User: My target is a TIR domain-containing protein from Bacillales: MENIILDKINKNNRNQIKYYRTLETASEIALNITALANAGGGFIVFGVKDNYTYLEIKGIGIDYNAKKILNELQLYCDKNIYKVSLYNEKRKMLIAIEVKGLKRKTLFNGRKYIMDQNMQPVIIKEKIFISHSSKDKKYGEALVKLLRGLGLQRNQIIFTSDDDYGIPLDMNIFEYLKAQINEGAYMIYLLSNNYYDSVACLNEMGAAWVVQNDYTVIGIPDFSFDNPKFSSGAIDPRRIGFTLDNKKRLVEFKNKILDRFQLQVDEADWNRILDEHIVSL

The starting design is a 94-residue minibinder: SMTKNDVNKFITYLYDALPLQETLAQIMKKAYEAIDQGQDEAALSLLQAALNLLYQGEIQNKREIFEEALAGIKKVDPENYDEYKKEVDEYLAQ

Backbone model:
Amino acid sequence: MENIILDKINKNNRNQIKYYRTLETASEIALNITALANAGGGFIVFGVKDNYTYLEIKGIGIDYNAKKILNELQLYCDKNIYKVSLYNEKRKMLIAIEVKGLKRKTLFNGRKYIMDQNMQPVIIKEKIFISHSSKDKKYGEALVKLLRGLGLQRNQIIFTSDDDYGIPLDMNIFEYLKAQINEGAYMIYLLSNNYYDSVACLNEMGAAWVVQNDYTVIGIPDFSFDNPKFSSGAIDPRRIGFTLDNKKRLVEFKNKILDRFQLQVDEADWNRILDEHIVSL
Amino acid sequence: SMTKNDVNKFITYLYDALPLQETLAQIMKKAYEAIDQGQDEAALSLLQAALNLLYQGEIQNKREIFEEALAGIKKVDPENYDEYKKEVDEYLAQ
């Protein structure tokens, strides 16, 4: 560990390592630990000045305040994902935190963070997977329009009936969809008789049921929730669904999506979008 | 004998387990044991860590402990002793 950190400093290396001149708050350090763990692990080192083109070891105090901050980290993140070590480099002390890489991402204050290429913690932008029959494409397109109006980006919406929302270049569609479900994509089941006639749709529902993805059930305008296939399927029939033309429920859905995806919308703009949606069905 | 890595593990353990005053006392004790055993490199590493604690912490009897650390450094790193002494003197003068 010591040789790895000193080698990275000497090589001006910032890959999977973050440098601080001084200690930060326990909350900020724990955010960085969590984001780094979600990015495959690495190091956080205190006592190093970043002069942009080179890194300079300045040292840091190991006083009672430092000890207090380091002991408080476990209030914010799992103590088993990091290890604190002290390094004496001649007359200069460094504090180093080794962060374990996690395969399953963990939360900080209820949010998933990851380190970006600049070693800054960013919120992982989660995806919505619209499970729908291709025969219901027009209703799926209407739903995409609502979600875009809420501020979801094209790369956050999986809607395979539209080439603009298709799979990334060089990926097998089935492997991509399985990966997105396994990563915990938010499911929207666009239910219809066509939905239940689609083997692919039922496979998606079953897979997301096993993974326990969060979801919303939306029927096309003439869908009946008294349908026996709904009550006998993988979806809990006691969980409230609504049809795509239900204006009151769409406002509730909007608020759920805004909260879930940490979005804000101009209410006047949303009301115009919602009114247009209802008229166009 | 202790390597640099062994010294860092020892200091990390003491810092985690003990108050700063006692951590410093144990580091100084170990440094002088290393001097007596002729392990100058380990002793120097321990004395450097002791100086870092003295600069940074609420430590009682700082002047006495600084003098003891400098005496140890004079034995194991006489070539650089004057530099260490200058830094300590400047710190104590504030």
């Amino acid at each position: 560990m010591e040789n790895i950190i000193l080698d990275k400093i000497n090589k001006n290396n910032r890959n999977q390592i973050k440098y601080y001149r001084t200690l930060e708050t326990a909350s900020e350090i724990a955010l960085n630990i969590t984001a780094l763990a979600n990015a495959g692990g690495g190091f956080i080192v205190f006592g190093v000045k970043d002069n942009y083109t080179y890194l300079e070891i300045k040292g840091i105090g190991i006083d009672y305040n430092a000890k207090k901050i380091l002991n408080e980290l476990q209030l914010y993140c799992d103590k088993n994902i990091y290890k604190v070590s002290l390094y004496n480099e001649k007359r200069k002390m460094l504090i180093a935190i080794e962060v374990k890489g996690l395969k399953r991402k963990t939360l900080f204050n209820g949010r998933k963070y990851i380190m970006d290429q600049n070693m800054q913690p960013v919120i992982i932008k989660e995806k919505i997977f619209i499970s729908h029959s291709s025969k219901d494409k027009k209703y799926g397109e209407a739903l995409v329009k609502l979600l875009r109006g809420l501020g979801l980006q094209r790369n956050q919406i999986i809607f395979t009936s539209d080439d603009d929302y298709g799979i990334p270049l060089d990926m097998n569609i089935f492997e991509y969809l399985k990966a997105q479900i396994n990563e915990g994509a938010y499911m929207i089941y666009l239910l219809s008789n066509n939905y239940y006639d689609s083997v692919a749709c039922l496979n998606e529902m079953g897979a997301a049921w096993v993974v326990q993805n969060d979801y919303t059930v939306i029927g096309i305008p003439d869908f009946s929730f008294d349908n026996p296939k709904f009550s006998s399927g993988a979806i809990d029939p006691r969980r409230i669904g609504f049809t795509l033309d239900n204006k009151k429920r769409l406002v509730e859905f909007k608020n759920k999506i805004l909260d879930r995806f940490q979005l804000q919308v101009d209410e006047a703009d949303w009301n115009r979008i919602l009114d247009e949606h209802i008229v166009s069905l | 004998s202790m390597t640099k890595n062994d010294v860092n593990k020892f200091i990390t353990y003491l810092y985690d387990a003990l108050p700063l005053q006692e951590t410093l006392a144990q580091i100084m004790k170990k440094a002088y044991e290393a001097i007596d055993q002729g392990q100058d490199e380990a002793a120097l590493s321990l004395l450097q860590a002791a100086l870092n604690l003295l600069y940074q912490g609420e430590i009682q009897n700082k002047r006495e402990i600084f003098e003891e650390a400098l005496a140890g450094i004079k034995k194991v790193d006489p070539e650089n002793y004057d530099e260490y002494k200058k830094e300590v003197d400047e710190y104590l003068a504030q």

How does it sit?

Expert: All structures and outcomes here are computed, not measured. The binder's first helix lies along target strand residues S85 to N88, its third helix meets target G61, I62, N88 and M93, and its fifth reaches target R91. Each trial is compared with the best design so far, the reference.

User: Binder N8 hydrogen-bonds to target E2 and the N88 backbone, and touches Y87. How would N8M fare?

Expert: Likely far worse than the reference. No reliable placement emerges, perhaps because methionine cannot supply those hydrogen bonds.

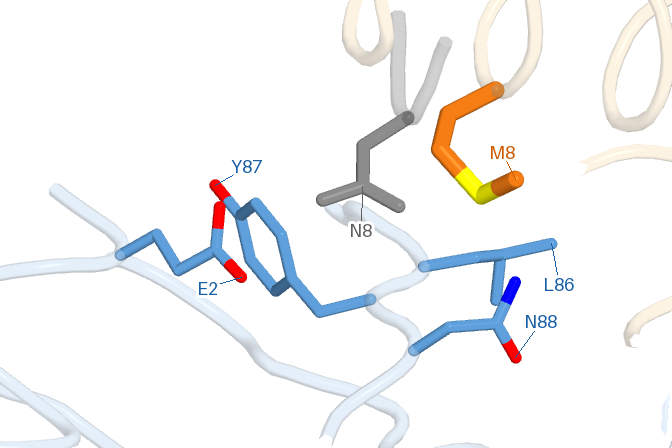
N8M, with the old side chain gray, the new one orange, and target E2, L86, Y87 and N88 blue. Dashes in these pictures mark polar contacts in a single prediction; some don't hold up in repeat predictions, and the text doesn't count them.

User: Binder E87 forms a salt bridge with target R91. Is E87D better, worse or the same?

Expert: Far better, by prediction, so it is carried forward. The bridge persists, and binder L53 and Y55 gain contacts elsewhere. The bridge alone doesn't explain the improvement.

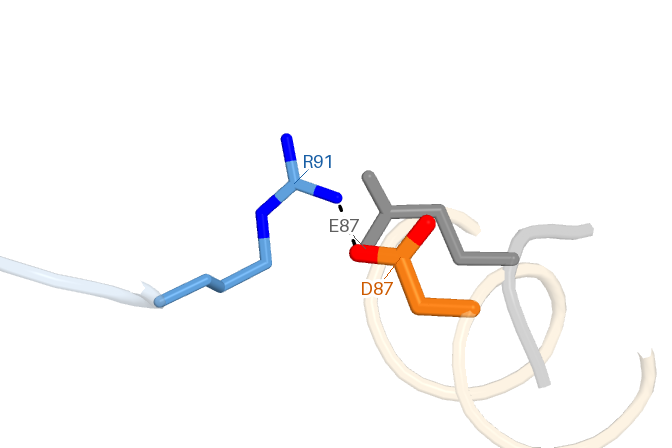
E87D beside target R91.

User: Binder N52 now hydrogen-bonds to target N88 and the K90 backbone, and touches R91 and M93. Does N52Q count as a gain?

Expert: No, it is predicted to lose binding. Glutamine bonds only to the target's R91 backbone, so its extra length may misplace the amide.

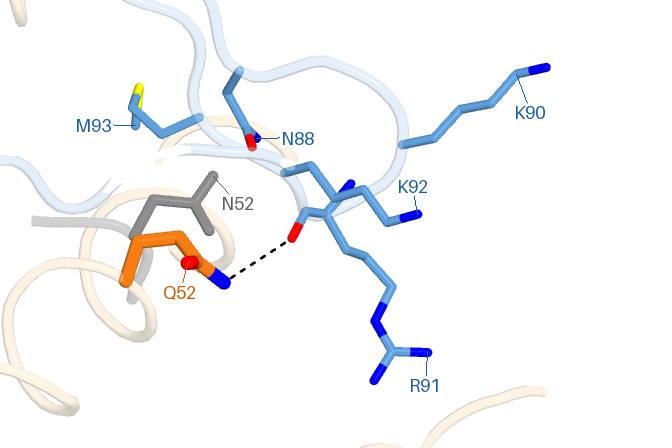
N52Q near target N88, K90, R91 and M93.

User: Is N52F, replacing that same asparagine, worse than the reference?

Expert: Yes, it is modelled as worse. The ring rests against target I60, L86, M93 and I95, but hydrophobic contact apparently cannot make up for the lost hydrogen bonds.

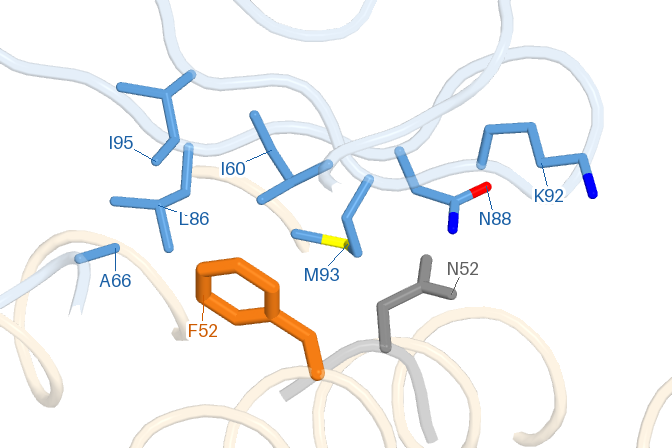
N52F among target I60, L86, M93 and I95.

User: Binder Q56 touches target I60 and bonds to the G61 and Y64 backbones. How would Q56Y do?

Expert: Likely better, and it joins the reference. Tyrosine lies against target G61 and the binder shifts, bringing its Y15 onto target I62 and its L20 onto target D63. The benefit may come from that repositioning.

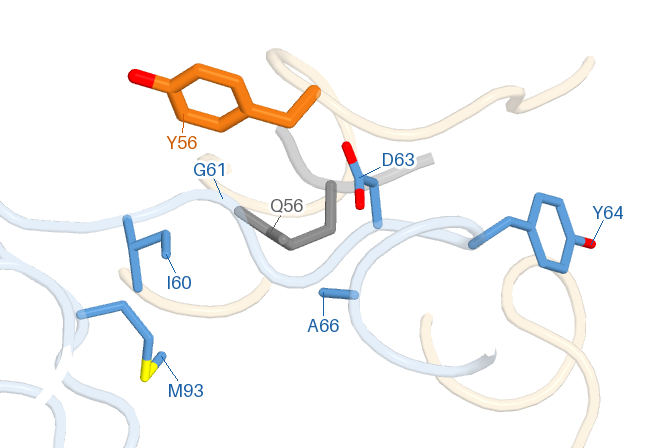
Q56Y near target I60, G61 and Y64.

User: Binder D16 grazes target K67 and N71, while binder A49 just reaches target M93. Is D16F/A49V better, worse or the same?

Expert: Better in the predictions, and both edits are kept. Binder F16 meets target L70 and V84, and binder V49 meets target N88 and M93. Added nonpolar contact plausibly helps, though neither edit can be credited alone.

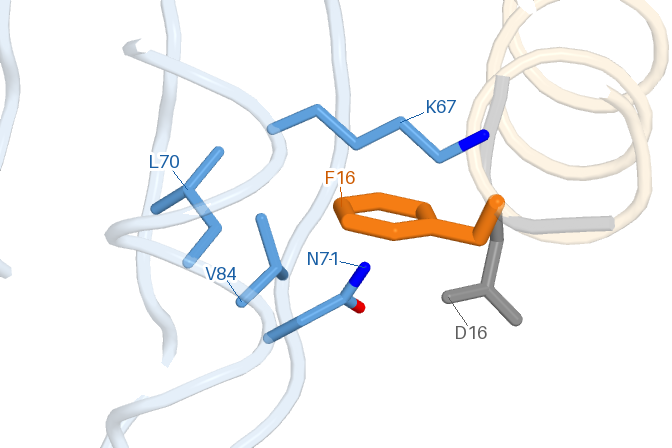
D16F with target K67, L70, N71 and V84.

User: Binder Y56 rests on target G61. Should the reversal Y56Q be considered a gain?

Expert: No, predicted binding is about unchanged, so Y56 stays. Glutamine touches target D63 instead, and tyrosine seems dispensable in this background.

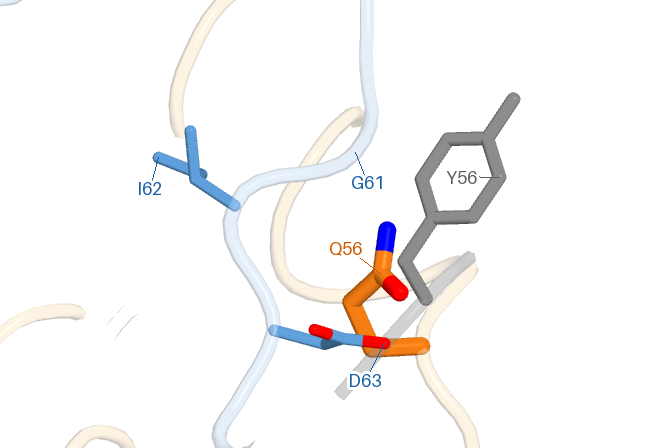
Y56Q beside target G61, I62 and D63.

User: Binder L20 touches target D63 and Y64, and binder V49 touches target N88 and M93. Is L20F/V49E worse?

Expert: Yes, it is computed to be far worse, with no convincing bound arrangement. A charge against target M93 or a bulky ring at binder position 20 could be responsible.

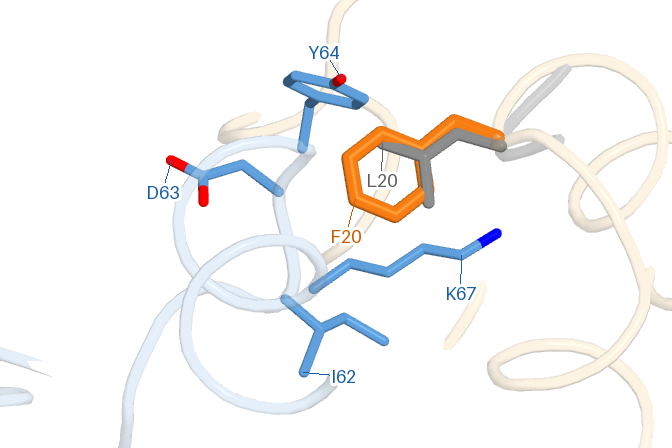
L20F, laid onto the earlier design's pose, near target D63 and Y64.

User: Binder T12 bonds to the target's L86 backbone, and binder L53 leans on target I62. How would T12W/L53F fare?

Expert: Likely far worse. The binder cannot be placed with confidence. Tryptophan removes the threonine hydroxyl and either ring may crowd the interface, but these effects cannot be separated.

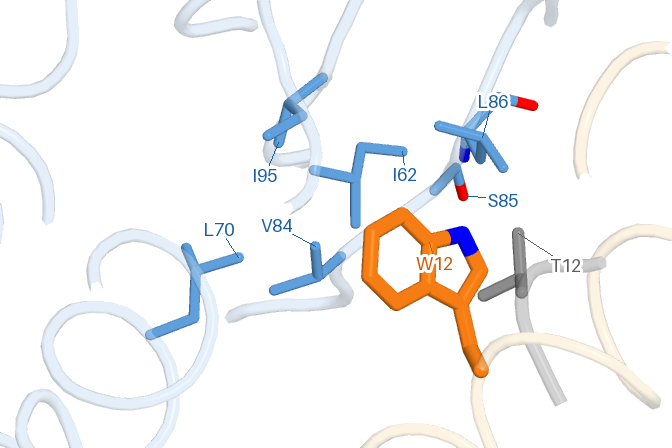
T12W near target V84, S85 and L86.

User: Binder D87 pairs with the charge on target R91. Is D87Q better, worse or the same?

Expert: About the same, as modelled, so D87 remains. Glutamine hydrogen-bonds to target R91, suggesting that a neutral polar partner suffices.

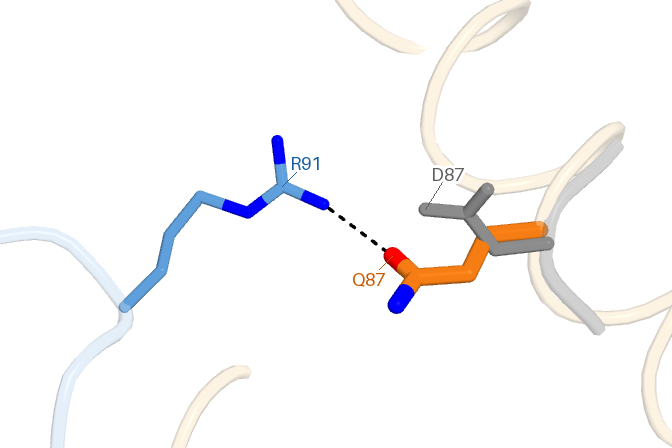
D87Q beside target R91.

User: Binder V49 sits against target N88 and M93. Would V49L be a gain?

Expert: No, a large loss of binding is expected. Leucine touches target I62 and M93, while binder N8 and S45 lose their hydrogen bonds to target N88. The larger side chain may push the binder off that strand.

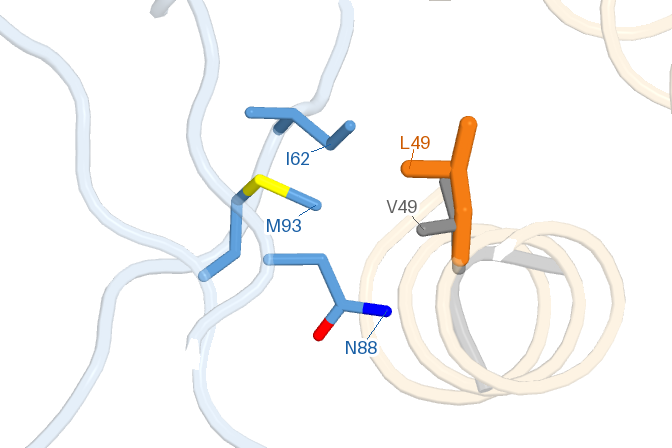
V49L among target I62, N88 and M93.

User: Binder N8 still contacts target E2, Y87 and N88, and binder L20 contacts target D63 and Y64. Is N8R/L20I worse?

Expert: Yes, it is predicted to be worse. Arginine keeps target Y87 but bonds to S85 instead, isoleucine retains only target Y64, and binder K4 loses its salt bridge with target E2. Either edit could be the cause.

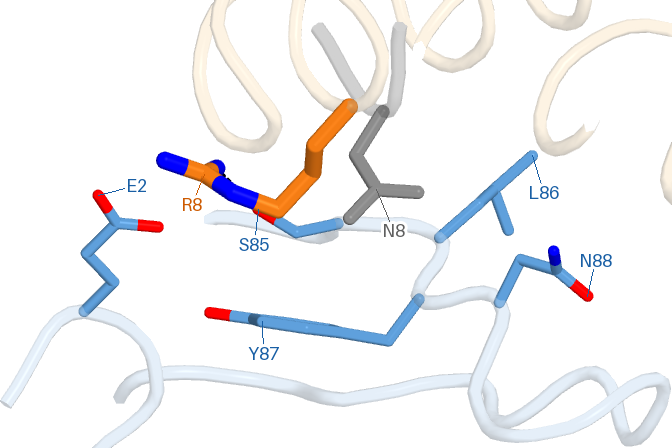
N8R with target E2, S85, Y87 and N88.

User: Binder L53 lies against target I62. How would the binder do with L53R?

Expert: Likely worse. Arginine bonds to the target's I62 backbone, probably a poor exchange for leucine's nonpolar fit.

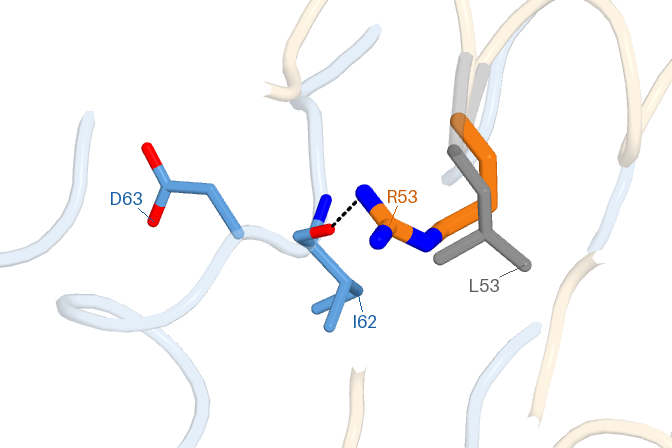
L53R beside target I62 and D63.

User: Given binder N8's bonds to target E2 and the N88 backbone, is N8D better, worse or the same?

Expert: About the same in the predictions, so N8 stays. Aspartate brings a like charge near target E2 but keeps the Y87 contact and N88 backbone bond. Short length and that bond may matter most here.

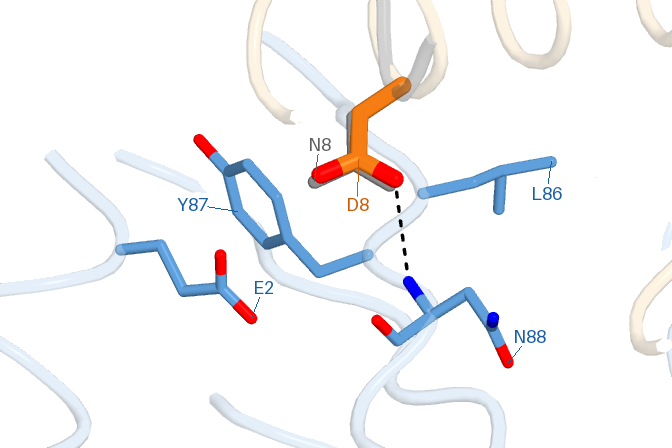
N8D near target E2, Y87 and N88.

User: Which design comes out best overall?

Expert: The one carrying D16F/A49V/Q56Y/E87D, predicted to bind far better than the start, with a confidently modelled interface: SMTKNDVNKFITYLYFALPLQETLAQIMKKAYEAIDQGQDEAALSLLQVALNLLYYGEIQNKREIFEEALAGIKKVDPENYDEYKKDVDEYLAQ

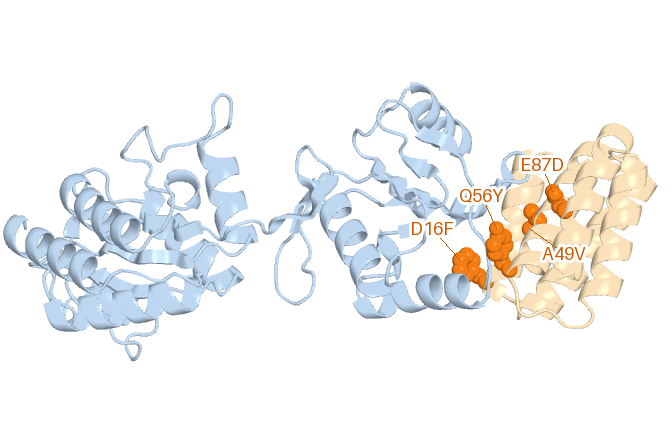
The final complex, with the target pale blue, the binder pale orange, and side chains differing from the start as orange spheres.

User: What does this target want from a binder?

Expert: The predictions favor short polar side chains along the target's L86 to N88 backbone: asparagine or aspartate at binder position 8, and probably threonine at 12. Asparagine also beats glutamine and phenylalanine at binder position 52, and in the best design it bonds to the target's I60 and I62 backbones.

Around these, they favor nonpolar contact: binder Y15 on target I62 and L86, F16 on target L70 and V84, a compact V49 on target M93, and L53 on target I62. Binder position 87 can meet target R91 with aspartate or glutamine, and position 56 accepts tyrosine or glutamine.

They disfavor methionine at binder position 8, leucine at 49 and arginine at 53, as well as L20F/V49E, T12W/L53F and N8R/L20I, which are assessed only as pairs.